Client: The target is chemotaxis protein CheW: MARKFNLRQFQTDLSRRMQEAALMPAQASRLGFQAAGANWLVSLEEIDEVMPLPEIVAAPGTARWFRGMTNIRGNLYAVTDLSDFLEGNPTQESVDSRLLLVHRKHGINAALIIQRSLGLRQIGQFEKLDGQARWACSGDSYRESGGTQWVEIDLVRLLADPAFLSVEAQ

The starting nanobody is: QVQLVESGGGLVRPGGSLRLSCAASGSISGANALGWYRQAPGKQRELVARITRDGSTIYADSVKGRFTISRDNAKNAVYLQMNSLKPEDTAVYYCNAYFLTSIGSAYWGQGTQVTVSS

Backbone model:
């Protein structure tokens, strides 16, 4: 019973938690996720939802990191494998892998394959780290009290990156 | 295919204004986003401004309050009004149109030079 993932319950729980987090100070609440061998944080206002991987229709002539297109409730999304884009290492897809839908306000219906969701994080007690950005889309870095390190993703920078926008295979 | 042609660049004194125009050979009414990028010598191309289909705008922090992006679907054009120009705004400015397609999601113009110098 507990071994089988309850997709409906997970989506309902995540949606409720995101609504509850929106009632807290925005600077303290993030969604945690794993990609590119790192732990990431993203502000909830920057995403529409996180969902199980749907069917993705591959597009010929595109870079490997561009996984193709998917239709979600009538809206077409361009799907990027974030780990592959950032590091050249395709996500090893599993039952835990997710599609992160970037918020529609960005005007680019982009979706990111992530290794897994790590749930909601309250970063108010995290230690902000001094350091160099590892990726062009990196924001601030933090350390959790247990030693886990996190990096914020800046979706505006990611979606503005000419490399991200140019999906043609070279 | 869409071809984009920028115009309106030139030499201007600090504090001056320029209006960049981008004319498209194909329809841009279906574009999910339209934008202006710039590239200074020896630097990476960076976003300056973006306008979405629904009219939402995003600006680089360095240009907020000074630059305004707009679109005119009837004229098949996008514009960048640049006010209070500074020497650090000197760059080649590129028009960009993003379409949600299977191939060639983004189209770029050739660029127009903007030089801000006393």
């Amino acid at each position: 019973m507990a071994r089988k993932f309850n997709l409906r319950q997970f989506q309902t729980d995540l949606s409720r938690r995101m609504q509850e987090a929106a009632l807290m100070p925005a600077q303290a609440s993030r969604l945690g996720f794993q990609a590119a061998g790192a732990n990431w944080l993203v502000s909830l206002e920057e995403i529409d939802e996180v969902m199980p991987l749907p069917e993705i229709v591959a597009a010929p002539g595109t870079a490997r990191w561009f996984r193709g297109m998917t239709n979600i409730r009538g809206n077409l999304y361009a799907v990027t494998d974030l780990s592959d884009f950032l590091e050249g290492n395709p996500t090893q897809e599993s039952v835990d892998s997710r599609l992160l839908l970037v918020h529609r306000k960005h005007g680019i219906n982009a979706a990111l394959i992530i290794q897994r969701s790590l749930g909601l994080r309250q970063i108010g007690q995290f230690e902000k780290l001094d350091g160099q950005a590892r990726w062009a889309c990196s924001g601030d870095s933090y350390r959790e009290s247990g030693g886990t390190q996190w990096v914020e993703i800046d979706l505006v920078r990611l979606l503005a990156d000419p490399a991200f926008l140019s999906v043609e295979a070279q | 295919q869409v071809q984009l042609v920028e115009s309106g660049g030139g030499l201007v004194r600090p504090g001056g204004s320029l209006r960049l125009s981008c004319a498209a050979s194909g329809s841009i009414s279906g574009a999910n986003a339209l934008g202006w990028y710039r590239q200074a010598p020896g630097k990476q191309r960076e976003l300056v401004a973006r306008i979405t289909r629904d009219g939402s705008t995003i600006y680089a922090d360095s240009v907020k309050g000074r630059f305004t992006i707009s679109r005119d679907n009837a004229k098949n054009a996008v514009y960048l009004q640049m006010n209070s120009l500074k020497p650090e705004d000197t760059a080649v400015y590129y028009c960009n149109a993003y379409f949600l397609t299977s191939i060639g999601s983004a189209y770029w113009g050739q660029g127009t030079q903007v030089t801000v110098s006393s």

Consultant: Every structure and binding outcome here is computed, not measured.

Client: Numbering sequentially along each chain, the first step is Y98D with S102G. In the binder's CDR3, Tyr98 rests against target Ile108 and Leu165, while Ser102 grazes target Ala59. How do you rate the pair?

Consultant: Very harmful, most likely. No reliable pose emerges. Putting a charge against hydrophobic residues may be responsible, but the two mutations aren't separated.

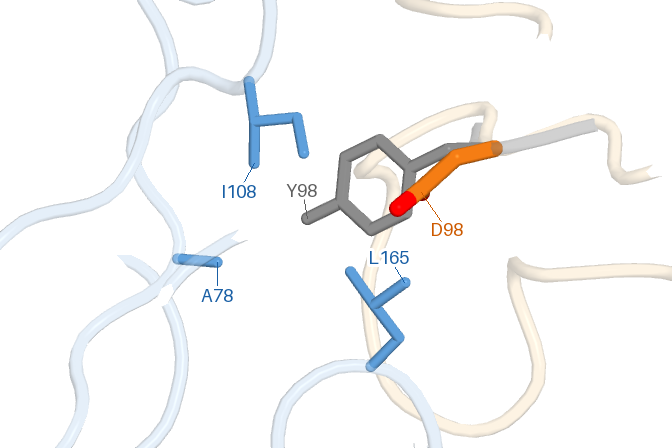
Y98D overlaid on the earlier pose near target Ile108 and Leu165, with the old side chain gray, the new orange and target residues blue. Each close-up shows one of several predicted models, with close polar atoms joined by dashes; some don't hold up in repeat predictions, and the text doesn't count them.

Client: Y98G removes that same ring, and I103T changes a CDR3 residue touching target Thr62. Keep, cut, or indifferent?

Consultant: Cut; predicted binding worsens sharply, with no dependable pose. Both steps lose Tyr98, which suggests its ring matters without proving it.

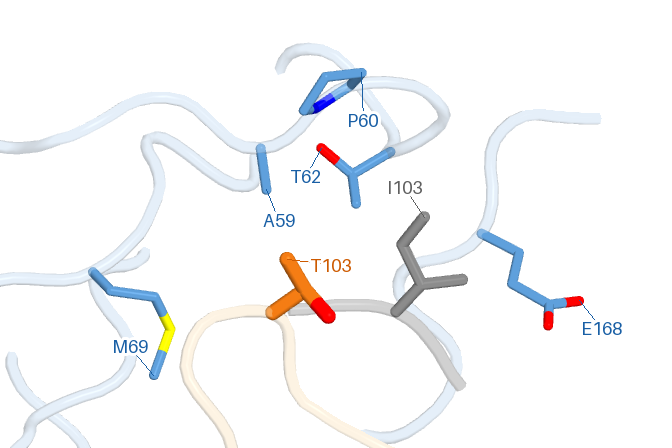
I103T overlaid on the earlier pose near target Thr62 and Met69.

Client: Thr52 in CDR2 lies against target Gly107. What does T52V do to engagement?

Consultant: Engagement is predicted to strengthen, making this the current lead. Val52 still meets Gly107, so the contacts don't explain the gain.

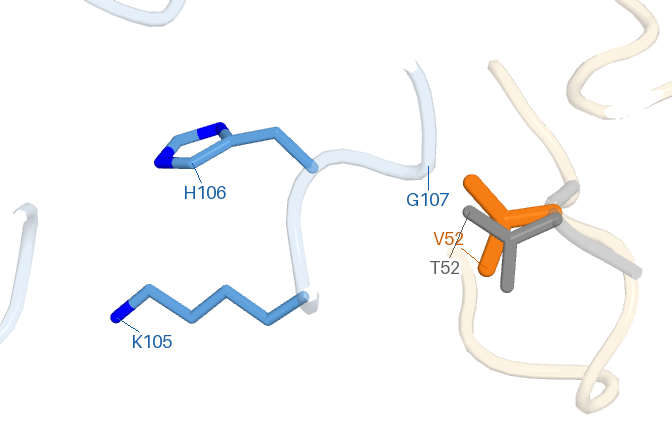
T52V beside target Lys105, His106 and Gly107.

Client: Leu100 in CDR3 contacts target Met69 and Asn109. Is L100Q worse than the current lead?

Consultant: No, it is predicted to be better, and carries forward. Gln100 hydrogen-bonds to the backbone of target Asn109, which leucine's side chain cannot do, and that may anchor the loop. Elsewhere, binder Asn32 gains a hydrogen bond to the target's Gly107 backbone, while binder Arg50 and Ile58 pick up target Ala160 and Val156, respectively.

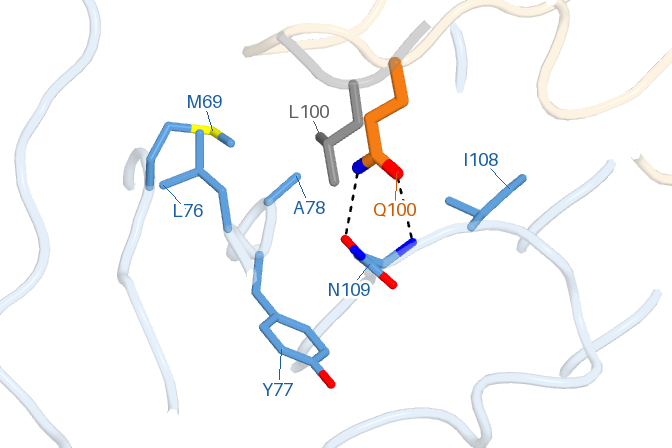
L100Q beside target Met69, Ile108 and Asn109.

Client: Arg50 in CDR2 hydrogen-bonds to the target's Leu159 backbone and touches its Ala160. Is binding impaired by R50N?

Consultant: Yes, severely, in the prediction, and no convincing complex forms. Asparagine is probably too short to reach that backbone.

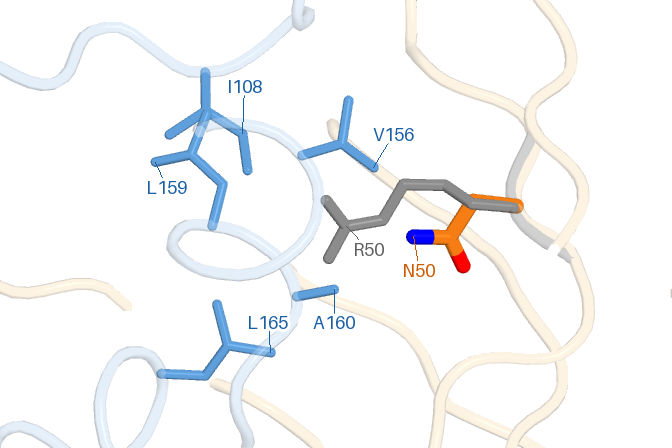
R50N overlaid on the earlier pose near target Leu159 and Ala160.

Client: Rate I58V, which trims the CDR2 residue resting on target Val156.

Consultant: Neutral, most likely, so the current lead keeps Ile58. Valine also reaches Val156, suggesting the extra carbon adds little.

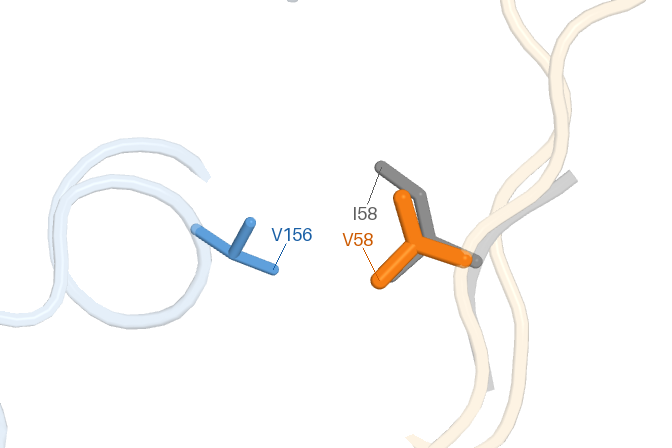
I58V beside target Val156.

Client: Give me a call on Y98F with S105T in CDR3. Tyr98 meets target Ile108 and Leu165; binder Ser105 has no consistent partner.

Consultant: Indifferent; predicted binding is flat, and neither is adopted. Phe98 holds both contacts, and Thr105 just brushes target Glu168. The tyrosine hydroxyl looks dispensable.

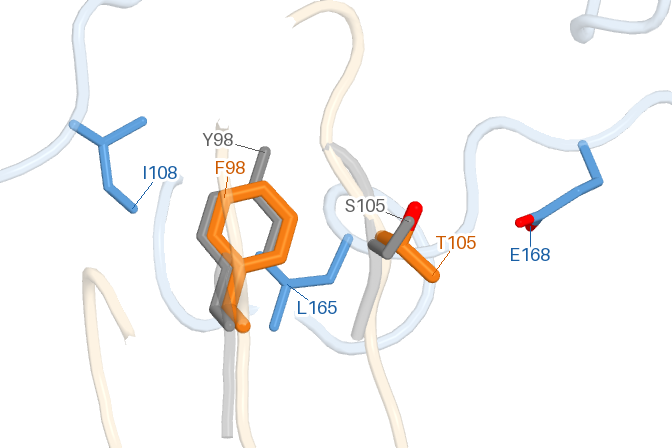
Y98F and S105T with target Ile108, Leu165 and Glu168.

Client: Asn32 in CDR1 hydrogen-bonds to the target's Gly107 backbone. Predict the consequence of N32L.

Consultant: Much weaker engagement is expected. Leu32 only skims target Gly107 and Asn109. Binder Gln100 gains target Met69, but binder Arg50, Ile58 and Ile103 lose contact with target Ala160, Val156 and Met69, respectively. Leucine cannot supply the hydrogen bond, which may help seat the whole binder.

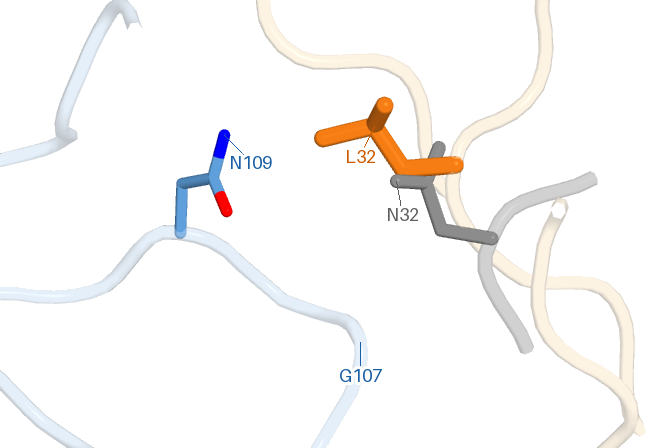
N32L beside target Gly107 and Asn109.

Client: R50D replaces the arginine contacting target Leu159 and Ala160. Is that worse than the current lead?

Consultant: Yes, it is predicted to be far worse, with no trustworthy pose. Like asparagine, aspartate is short, and it cannot donate a hydrogen bond to a backbone carbonyl. Arginine's reach, and perhaps its positive charge, seem necessary.

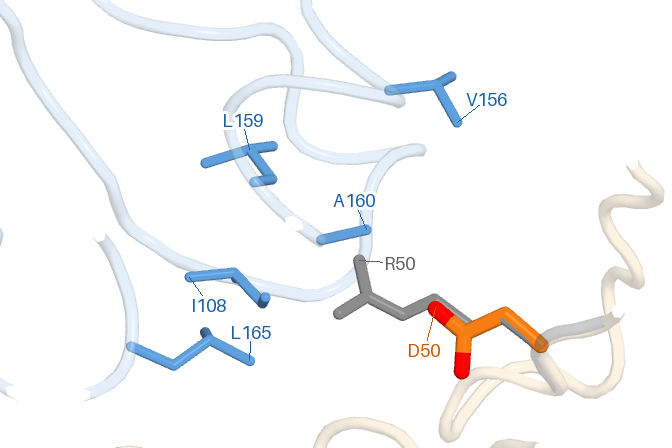
R50D overlaid on the earlier pose near target Leu159 and Ala160.

Client: Binder Ile58 still leans on target Val156. Does I58N impair binding?

Consultant: Not at all; modelled binding is enhanced, and this becomes the current lead. Asn58 keeps the Val156 contact. Binder Arg50 leaves target Leu159 and Ala160 to hydrogen-bond with the target's His106 backbone, and binder Ile103 loses target Met69. Since valine makes little difference here, the gain may come from a polar neighbor repositioning Arg50.

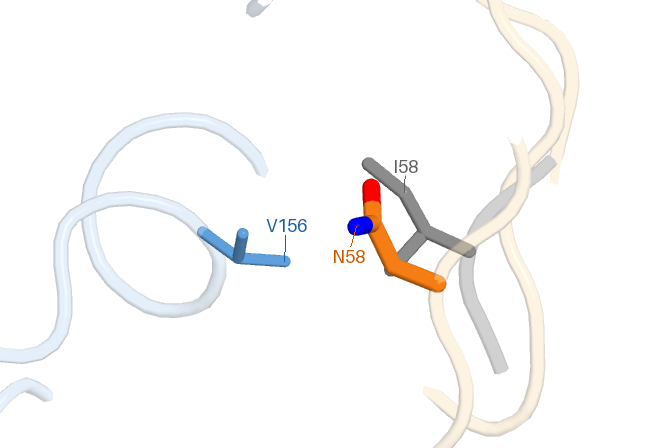
I58N beside target Val156.

Client: How do you rate N58I with I103Y? Asn58 touches target Val156, and Ile103 now sits against target Phe66 and Val167.

Consultant: Very harmful, most likely. Ile58 retains Val156, and Tyr103 spreads across target Ala59, Thr62, Phe66, Met69 and Val167. Binder Ala106 gains target Leu165, but binder Asn32 loses its bond to target Gly107, and Arg50 switches from target His106 back to Leu159. Broader contact apparently doesn't compensate for the disturbed hydrogen bonds, though either mutation could be responsible.

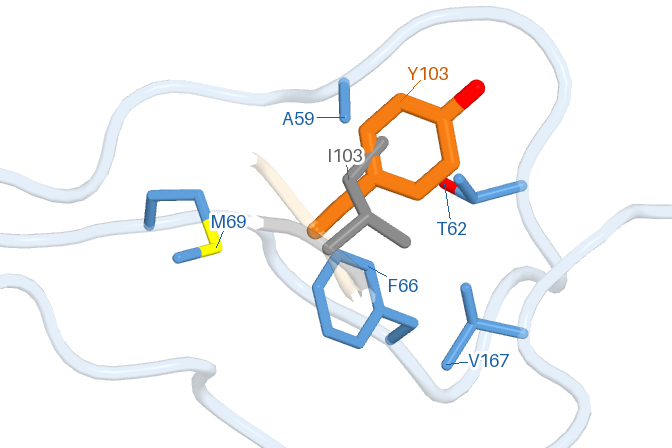
I103Y among target Ala59, Thr62, Phe66, Met69 and Val167.

Client: Now I103T alone, replacing that isoleucine against target Phe66 and Val167: keep, cut, or indifferent?

Consultant: Indifferent; computed binding is about level, so Ile103 stays. Threonine touches target Thr62 and Phe66, so a smaller side chain seems adequate. That points toward Y98G as the problem in the second step, albeit in a different background.

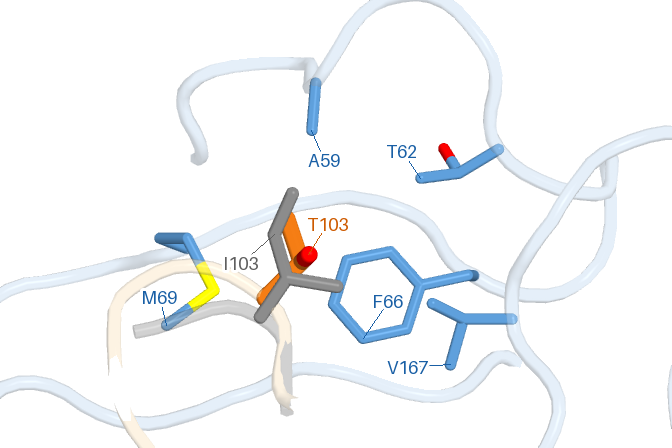
I103T near target Thr62, Phe66 and Val167.

Client: Binder Val52 lightly brushes target Lys105 and His106. What do you expect from V52Y?

Consultant: I expect much weaker engagement, as no credible pose appears. A site that accepts threonine and valine probably lacks room for tyrosine.

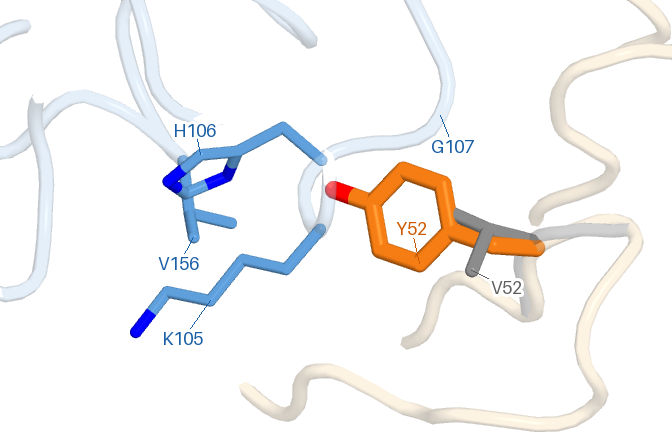
V52Y overlaid on the earlier pose near target Lys105 and His106.

Client: Is N58F with Q100Y worse than the current lead? Asn58 contacts target Val156, while Gln100 lies against target Asn109 and bonds to its backbone.

Consultant: Yes, far worse by prediction, and the binder cannot be placed reliably. Two rings replacing amides could crowd the interface and cost the hydrogen bond, but their separate effects are unknown.

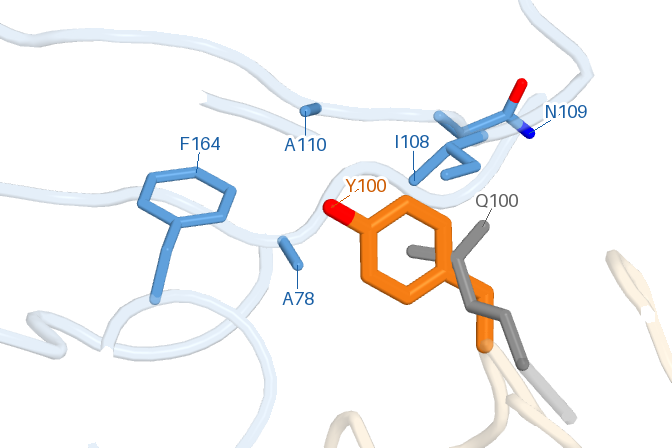
Q100Y near target Ala78, Ile108 and Asn109.

Client: Is binding impaired by A33I with Y98F? Ala33 in CDR1 has no stable contact, and Tyr98 rests on target Ile108 and Leu165.

Consultant: Not at all; it is predicted to improve, and both are kept. Ile33 reaches target Ile108, as does binder Asn32, while Phe98 preserves the ring's contacts. Arg50 now bonds to the target's His106 side chain instead of its backbone, and touches target Val156. Y98F looks neutral alongside S105T, so fuller packing by Ile33 is a plausible cause, though no variant isolates it.

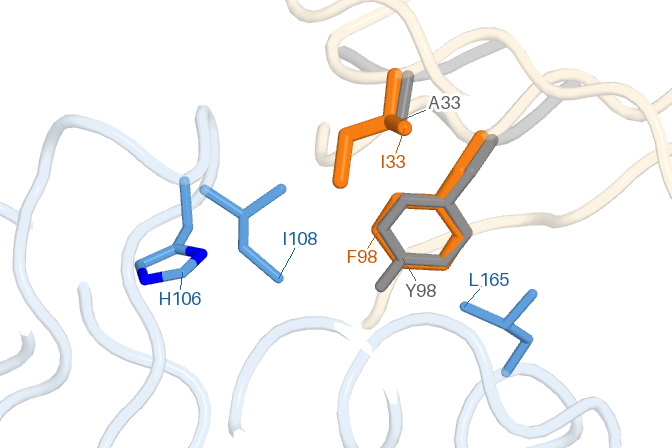
Y98F and A33I with target His106, Ile108 and Leu165.

Client: Which design comes out best overall?

Consultant: The one carrying A33I, T52V, I58N, Y98F and L100Q, with a confidently modelled interface and far better predicted binding than the start: QVQLVESGGGLVRPGGSLRLSCAASGSISGANILGWYRQAPGKQRELVARIVRDGSTNYADSVKGRFTISRDNAKNAVYLQMNSLKPEDTAVYYCNAFFQTSIGSAYWGQGTQVTVSS

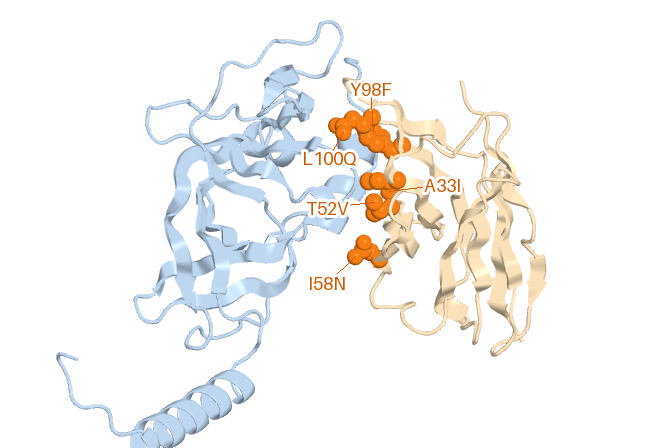
The final complex, with the target pale blue, the binder pale orange and the mutated side chains as orange spheres.

Client: So what does this target want from a binder?

Consultant: The predictions favor hydrophobic cover for target Ile108 and Leu165: an aromatic ring at binder position 98, with isoleucine at 33. Around that, they favor hydrogen bonds from binder Asn32, Arg50 and Gln100 to target Gly107, His106 and Asn109, respectively. Framework residues Tyr37, Leu47 and Trp108 cover target Ala160 and Pro162, but no step tests them.

They also prefer compact valine at binder position 52 and asparagine at 58, while 103 accepts isoleucine or threonine. They disfavor shortening Arg50, leucine at 32 and tyrosine at 52. Removing the ring at 98, or adding one at 58, 100 or 103, also looks risky, though that evidence comes only from paired mutations.